# Substitutions in a minibinder against a RelE/ParE family toxin

The target is a type II toxin-antitoxin system RelE/ParE family toxin from Verrucomicrobiota.

Target sequence: MFTMHSARKEQRELVRQLVYTVITRDMSTFNPDRFKSWIKETDARFRKVSLMLRFEIRDRVVYFRVKEIRSGRVVYEFETSTRVPFDDRDVIMSVEEGTPSLR

Starting binder: SERWRRAMELLKRVVDMAGELVNSGRVVLSDQEYIFFLVQLGKRVVEAYFRGKSDDELVEEQKRVIRELLSPENARTALEGVDEVVRRFRQ

This is the structural model for those sequences.
Amino acid sequence: MFTMHSARKEQRELVRQLVYTVITRDMSTFNPDRFKSWIKETDARFRKVSLMLRFEIRDRVVYFRVKEIRSGRVVYEFETSTRVPFDDRDVIMSVEEGTPSLR
Amino acid sequence: SERWRRAMELLKRVVDMAGELVNSGRVVLSDQEYIFFLVQLGKRVVEAYFRGKSDDELVEEQKRVIRELLSPENARTALEGVDEVVRRFRQ
């Protein structure tokens, strides 16, 4: 069954929706636990289209990189429009959870 | 606030319109160009909002992003789409 063309269209639509949600999300409403849960959920959605989400927090701004799973190549970068009320140390995620590491 | 919600709803409709143009092939962008365009569109509108720009100025900012980032052919198509979205939104 043919799926390659459909996957690219679905991939674009998913990425568009996720980028819009991130850019317009009021990040100040998060605490570390809710943020980690949201990152895990968001990363899982990217992984359905062979992408993965990485993040880093600097000066309370969350910087995202979307990478191709196979190559590790960064294909999209963007940051939040508002700030979280915590820093990078508060959201270090374990390898056991299978979520993006800070490195 | 109610003004924030309306501004973001209009932006959402413009983003949805742009997605339809890309999906139909009426605007041609690579995946990277498409995401970069959406990111810039959102960030510049949000920045303009917090600088106190009027609703009309927010629409103009969206048009500026379109003109700056898209080819002349793509920009023409997208700008017509913005005008239609804005017209319907304000009725």

All structures and outcomes here are computed rather than measured, with each effect judged by comparing the scores of predicted interfaces.

## Step 1: M8N

M8N, in the binder's first helix, leaves the score about the same. Methionine rests against target T24 and has a backbone hydrogen bond with target Y20. Asparagine keeps that bond and trades the packing for further hydrogen bonding to Y20, perhaps an even exchange. The starting design remains the baseline.

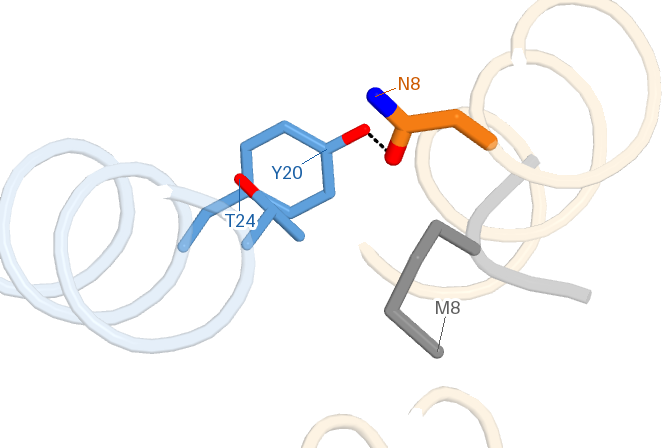
M8N beside target Y20 and T24, with the old side chain gray, the new one orange and target residues blue. Only one of the repeated predictions is pictured each time, with dashes for its possible hydrogen bonds; only those that persist from model to model count as bonds in the text.

## Step 2: G19W

G19W, also in helix 1, is computed to be neutral. Glycine only grazes target R16, whereas tryptophan lies against target R12 and R16. Aromatic rings often pair well with arginine, yet the added contact brings no clear benefit and is not kept.

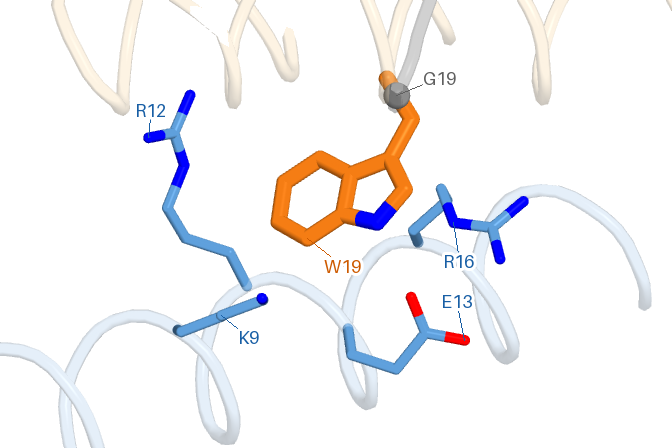
G19W with target K9, R12, E13 and R16.

## Step 3: V22A

The score hardly responds to V22A in helix 1. Valine and alanine both just brush target R12, so there is probably little to lose by shortening this side chain. The baseline stands.

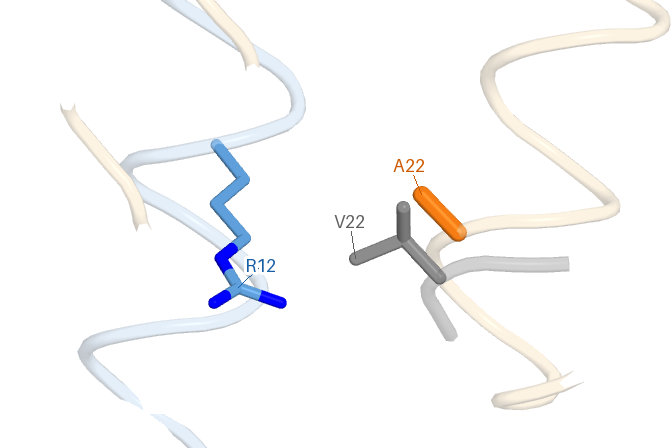
V22A next to target R12.

## Step 4: V22E+N23D

V22E+N23D gives a predicted gain. These helix 1 positions previously made only glancing contact, and now both carboxylates form salt bridges with target R16. In the binder's second helix, D31 gains a hydrogen bond to target Y76 and I35 reaches target F78.

Pairing with the arginine seems to outweigh placing binder D23 near the like charge of target E13, though this step cannot divide the credit between the substitutions. Both enter the baseline.

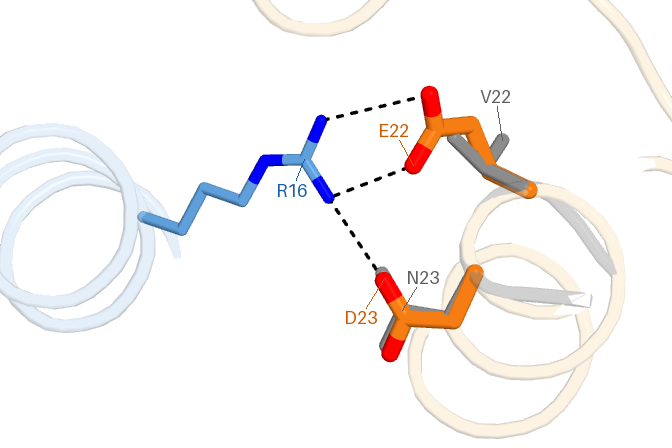
V22E+N23D around target R16, with the old binder laid onto the new pose.

## Step 5: D16L+V39Y

D16L+V39Y is far inferior by the score and is discarded. On helix 2, tyrosine turns light contacts into packing against target V19, I23 and F78 and a hydrogen bond to target E79. On helix 1, leucine finds no stable partner.

Meanwhile, binder E22 loses its bridge to target R16, and binder D31 its bond to target Y76. A side chain can look well seated while the interface around it suffers.

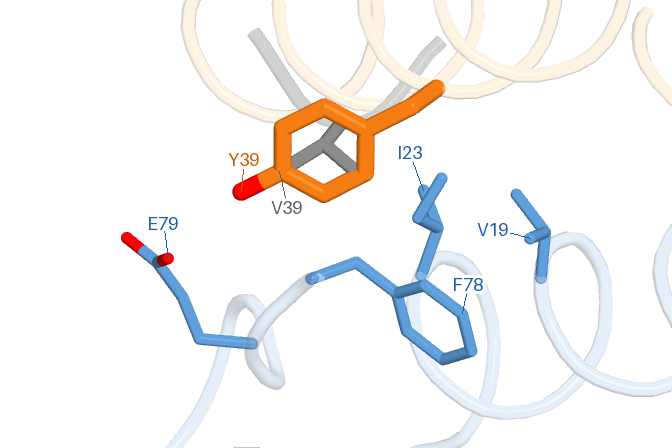
V39Y among target V19, I23, F78 and E79.

## Step 6: K43R

K43R, in helix 2, is computed to be unfavorable. Lysine lies against target E79 and forms a salt bridge with it, while arginine merely skims target S81. Since the charge is unchanged, lysine's shape or flexibility probably matters here, and the baseline keeps it.

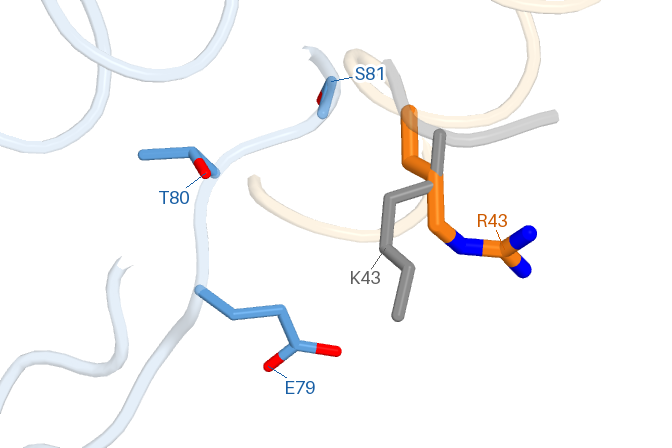
K43R with target E79, T80 and S81.

## Step 7: V39I+K43Y

A large predicted loss follows V39I+K43Y in helix 2. The binder can no longer be placed reliably, so its new contacts cannot be read. Tyrosine cannot reproduce the salt bridge to target E79, a plausible cause, although extra bulk at binder position 39 may contribute. Neither is kept.

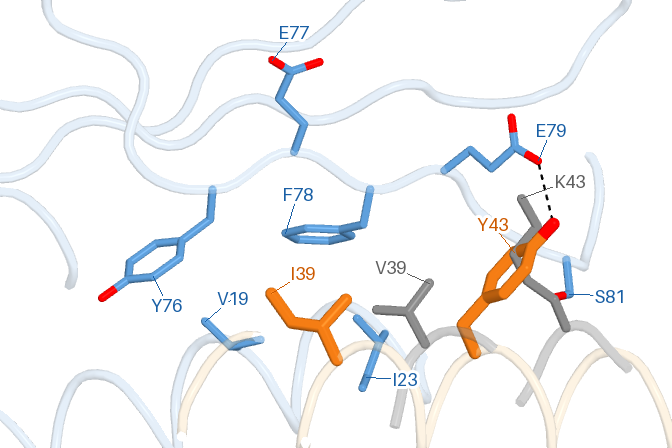
V39I+K43Y with target residues including V19, I23, F78, E79 and S81.

## Step 8: E22F+Q40E

E22F+Q40E is inferior to the baseline by the score and is dropped. Phenylalanine gives up the salt bridge to target R16 without finding another lasting contact. Binder position 40, in helix 2, has no steady partner before or after. Binder D23 gains a bridge to target R12, but binder D31 loses its bond to target Y76, so the cost may lie in a wider rearrangement.

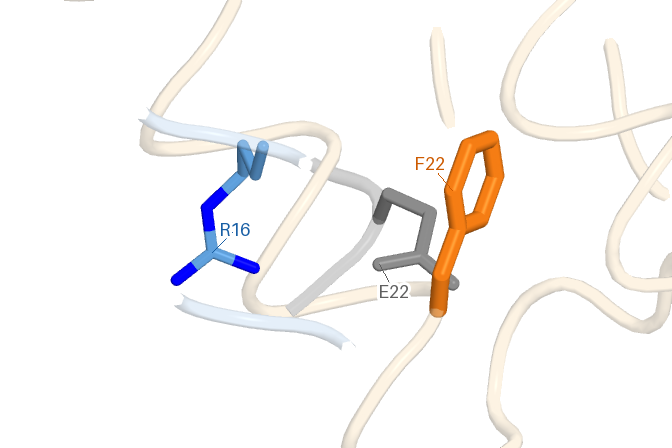
E22F beside target R16.

## Step 9: D31E+I35V

D31E+I35V, in helix 2, brings a predicted loss. Glutamate holds on to target Y76 but lacks aspartate's contacts with target R12 and R16. Isoleucine spanned target V19, Y76 and F78, whereas the shorter valine reaches only Y76. Either thinner hydrophobic packing or the missing charge pair could be responsible, and the baseline is unchanged.

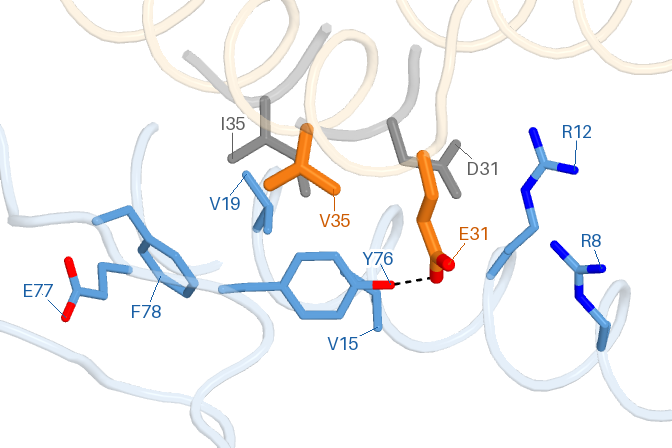
D31E+I35V with target residues including R12, V19, Y76 and F78.

## Step 10: K12V+L38H

K12V+L38H, spanning both helices, is computed to be unfavorable and is set aside. Valine loses lysine's packing against target Y20. Histidine leaves leucine's nonpolar partner, target V19, to lie against target R16 and hydrogen-bond to Y20. The binder shifts, and its E22 and D23 no longer bridge to R16, which the new contacts apparently fail to offset.

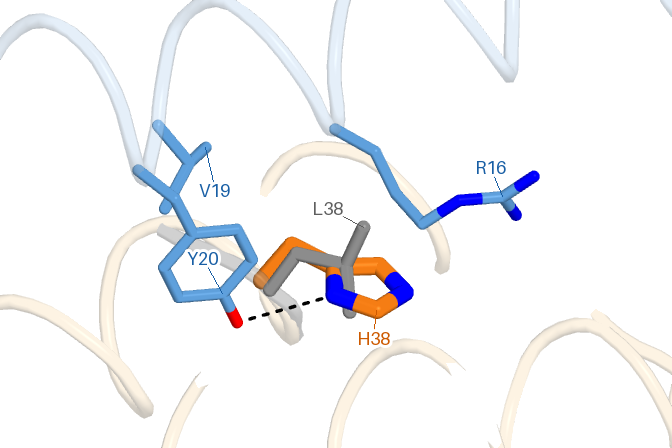
L38H with target R16, V19 and Y20, the old binder superimposed on the new pose.

## Step 11: D31E+V46N

D31E+V46N is superior by the score and becomes the baseline. This time, with binder I35 intact, glutamate retains the packing against target R12 and Y76 and the bridge to target R16. Farther along helix 2, asparagine sits against target S81 and T82 as valine did, and binder K43 gains a backbone hydrogen bond with S81.

An amide may suit this polar loop better than a hydrocarbon, but neither substitution is tested alone.

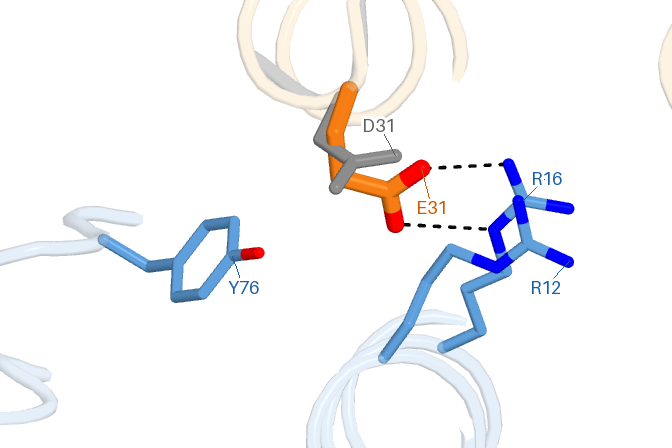
D31E among target R12, R16 and Y76.

## Step 12: M8L+E31R

M8L+E31R produces a large predicted loss and is rejected. No dependable arrangement of the complex emerges. Arginine puts a positive charge where glutamate lay beside target R12 and R16, making repulsion a likely explanation. Leucine's effect on the packing against target T24 cannot be separated out.

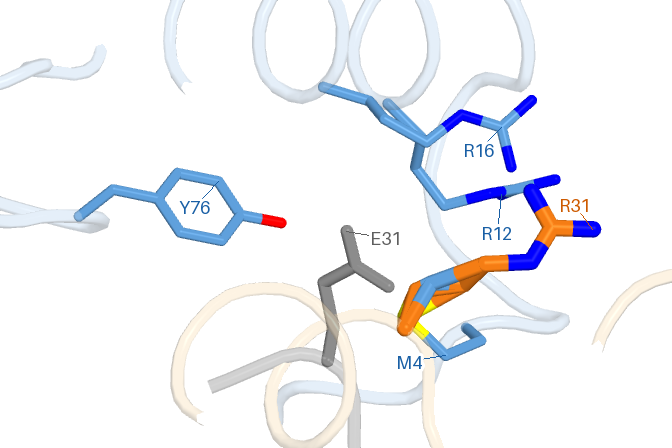
E31R with target M4, R12, R16 and Y76.

## Step 13: M8Q+K12L

By the score, M8Q+K12L in helix 1 is inferior, so the baseline stays. Both new side chains still meet target T24, but leucine lacks lysine's contact with target Y20. Lysine's long chain may be better able to span these residues, though hydrogen bonds around target S81 also rearrange.

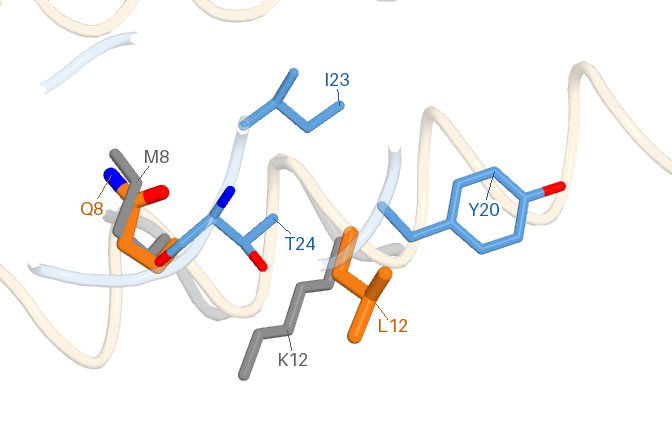
M8Q+K12L facing target Y20, I23 and T24.

## Step 14: V39S+G42L

V39S+G42L, in helix 2, is computed to be strongly unfavorable and is not adopted. The binder's placement becomes uncertain. In the baseline, valine touches target F78 and glycine has a backbone hydrogen bond with target S81. Leucine may obstruct that close approach, while serine offers the aromatic ring less nonpolar surface.

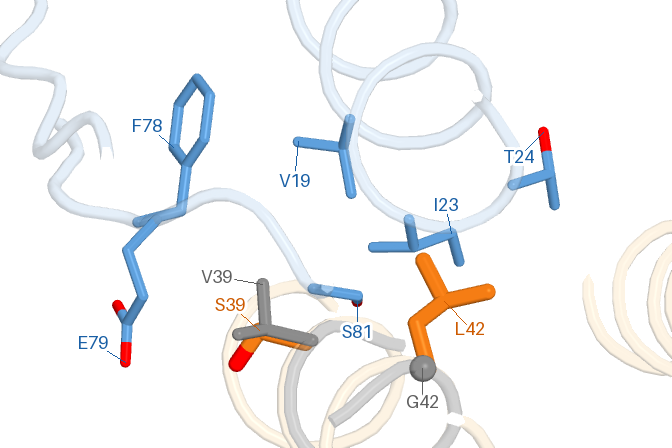
V39S+G42L laid onto the earlier design's pose, with target V19, I23, T24, F78, E79 and S81.

## Step 15: L38A+V39G

L38A+V39G scores level with the baseline and is not carried forward. Trimming these helix 2 side chains reduces their packing against target V19 and F78 to faint contacts with target V19 and I23. However, binder D16 and Y34 gain hydrogen bonds to target Y20, and binder D23 bridges to target R12. These polar contacts may compensate.

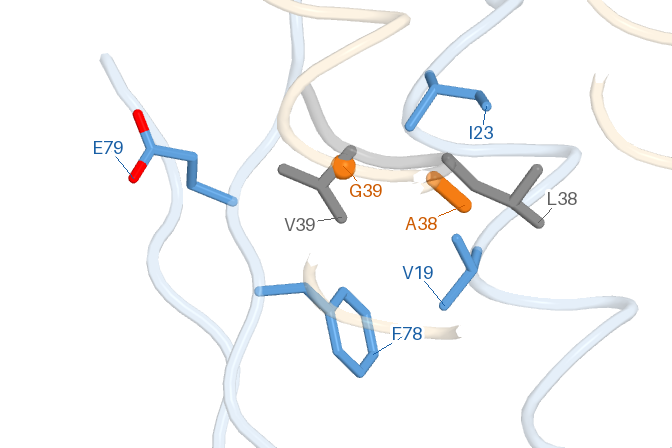
L38A+V39G opposite target V19, I23, F78 and E79.

## Step 16: E31Q+L38F

With E31Q+L38F, the predicted loss is large. Glutamine hydrogen-bonds to target R12 but has no charge to pair with target R16. Phenylalanine lies against R16 instead of target V19. The binder moves, and its E22 and D23 lose their bridges too. Lost charge, added bulk or both could drive this, and neither substitution is retained.

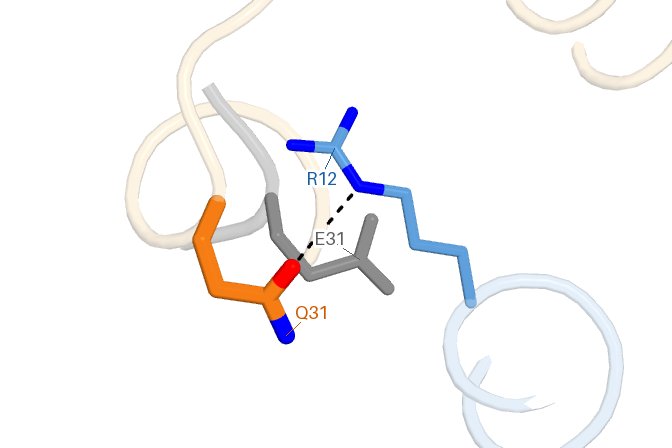
E31Q near target R12, with the old binder overlaid on the new pose.

## Step 17: D23Q+V39Q

D23Q+V39Q is computed to be unfavorable, leaving the baseline in place. Binder Q23 loses aspartate's salt bridge to target R16, while binder Q39 still lies against target F78. The missing bridge is the more visible cause, but a polar amide beside that ring could also cost something.

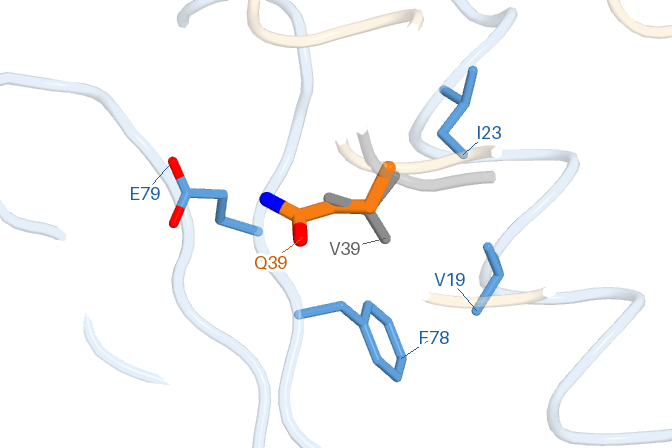
V39Q with target V19, I23, F78 and E79.

## Step 18: E22V

E22V, restoring the starting residue, yields a predicted gain and joins the baseline. Valine gives up the salt bridge and scarcely reaches target R16, while distant binder N46 gains a hydrogen bond to the backbone of target I23.

The local contacts do not explain the gain. With binder D23 and E31 already engaging R16, another acid may be surplus. This also hints that N23D was the useful part of step 4.

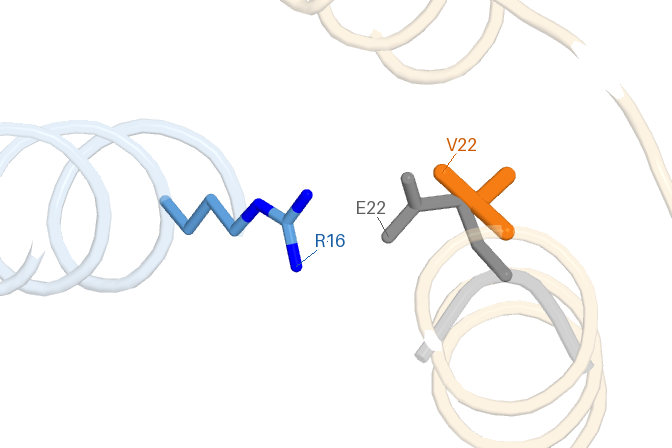
E22V beside target R16.

## Step 19: K12M+K43Y

K12M+K43Y is far inferior by the score and is dropped. Methionine keeps contact with target Y20 but not T24, which binder W4 and L11 also leave. Tyrosine rests against target S81 and forfeits the bridge to target E79, and binder positions 42 and 43 lose their backbone bonds with S81. The echo of step 7 points toward K43Y without isolating it.

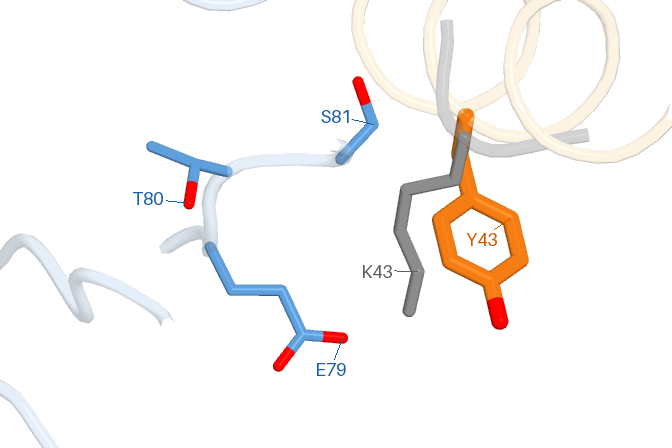
K43Y near target E79, T80 and S81.

## The resulting design

The best design is the baseline from step 18, carrying N23D+D31E+V46N. It is far superior to the start by the score, and its interface is predicted with confidence.

Final binder: SERWRRAMELLKRVVDMAGELVDSGRVVLSEQEYIFFLVQLGKRVNEAYFRGKSDDELVEEQKRVIRELLSPENARTALEGVDEVVRRFRQ

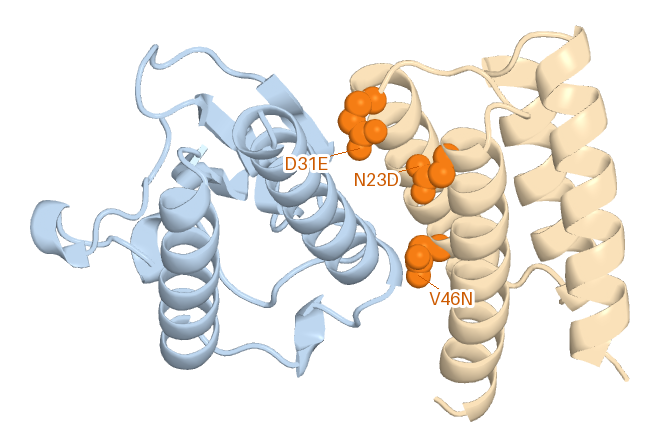
The whole final complex, with the target pale blue, the binder pale orange and side chains that differ from the start as orange spheres.

## What this target wants from a binder

The predictions favor acids at binder positions 23 and 31, facing target R16, and lysine at 43, facing target E79. Placement appears to matter more than total charge: arginine does not stand in for that lysine, and valine outscores glutamate at 22 once the other acids are present.

Between these charged sites, the favored design sets binder I35 against a hydrophobic patch including target V15, V19, Y76 and F78. Binder G42 and N46 offer a close backbone approach and a polar side chain to the loop around target S81. On helix 1, the ring of W4 and the nonpolar surfaces of M8, L11, K12 and V15 together cover target Y20 and T24.

The predictions disfavor replacing binder K43. They also argue against removing the negative charge at 23 or 31, shortening I35, replacing K12, or adding bulk at 38, 39 or 42, although those warnings rest on paired substitutions. Positions 38 and 39 tolerate shrinking together, so small or medium nonpolar residues look the safer choice there.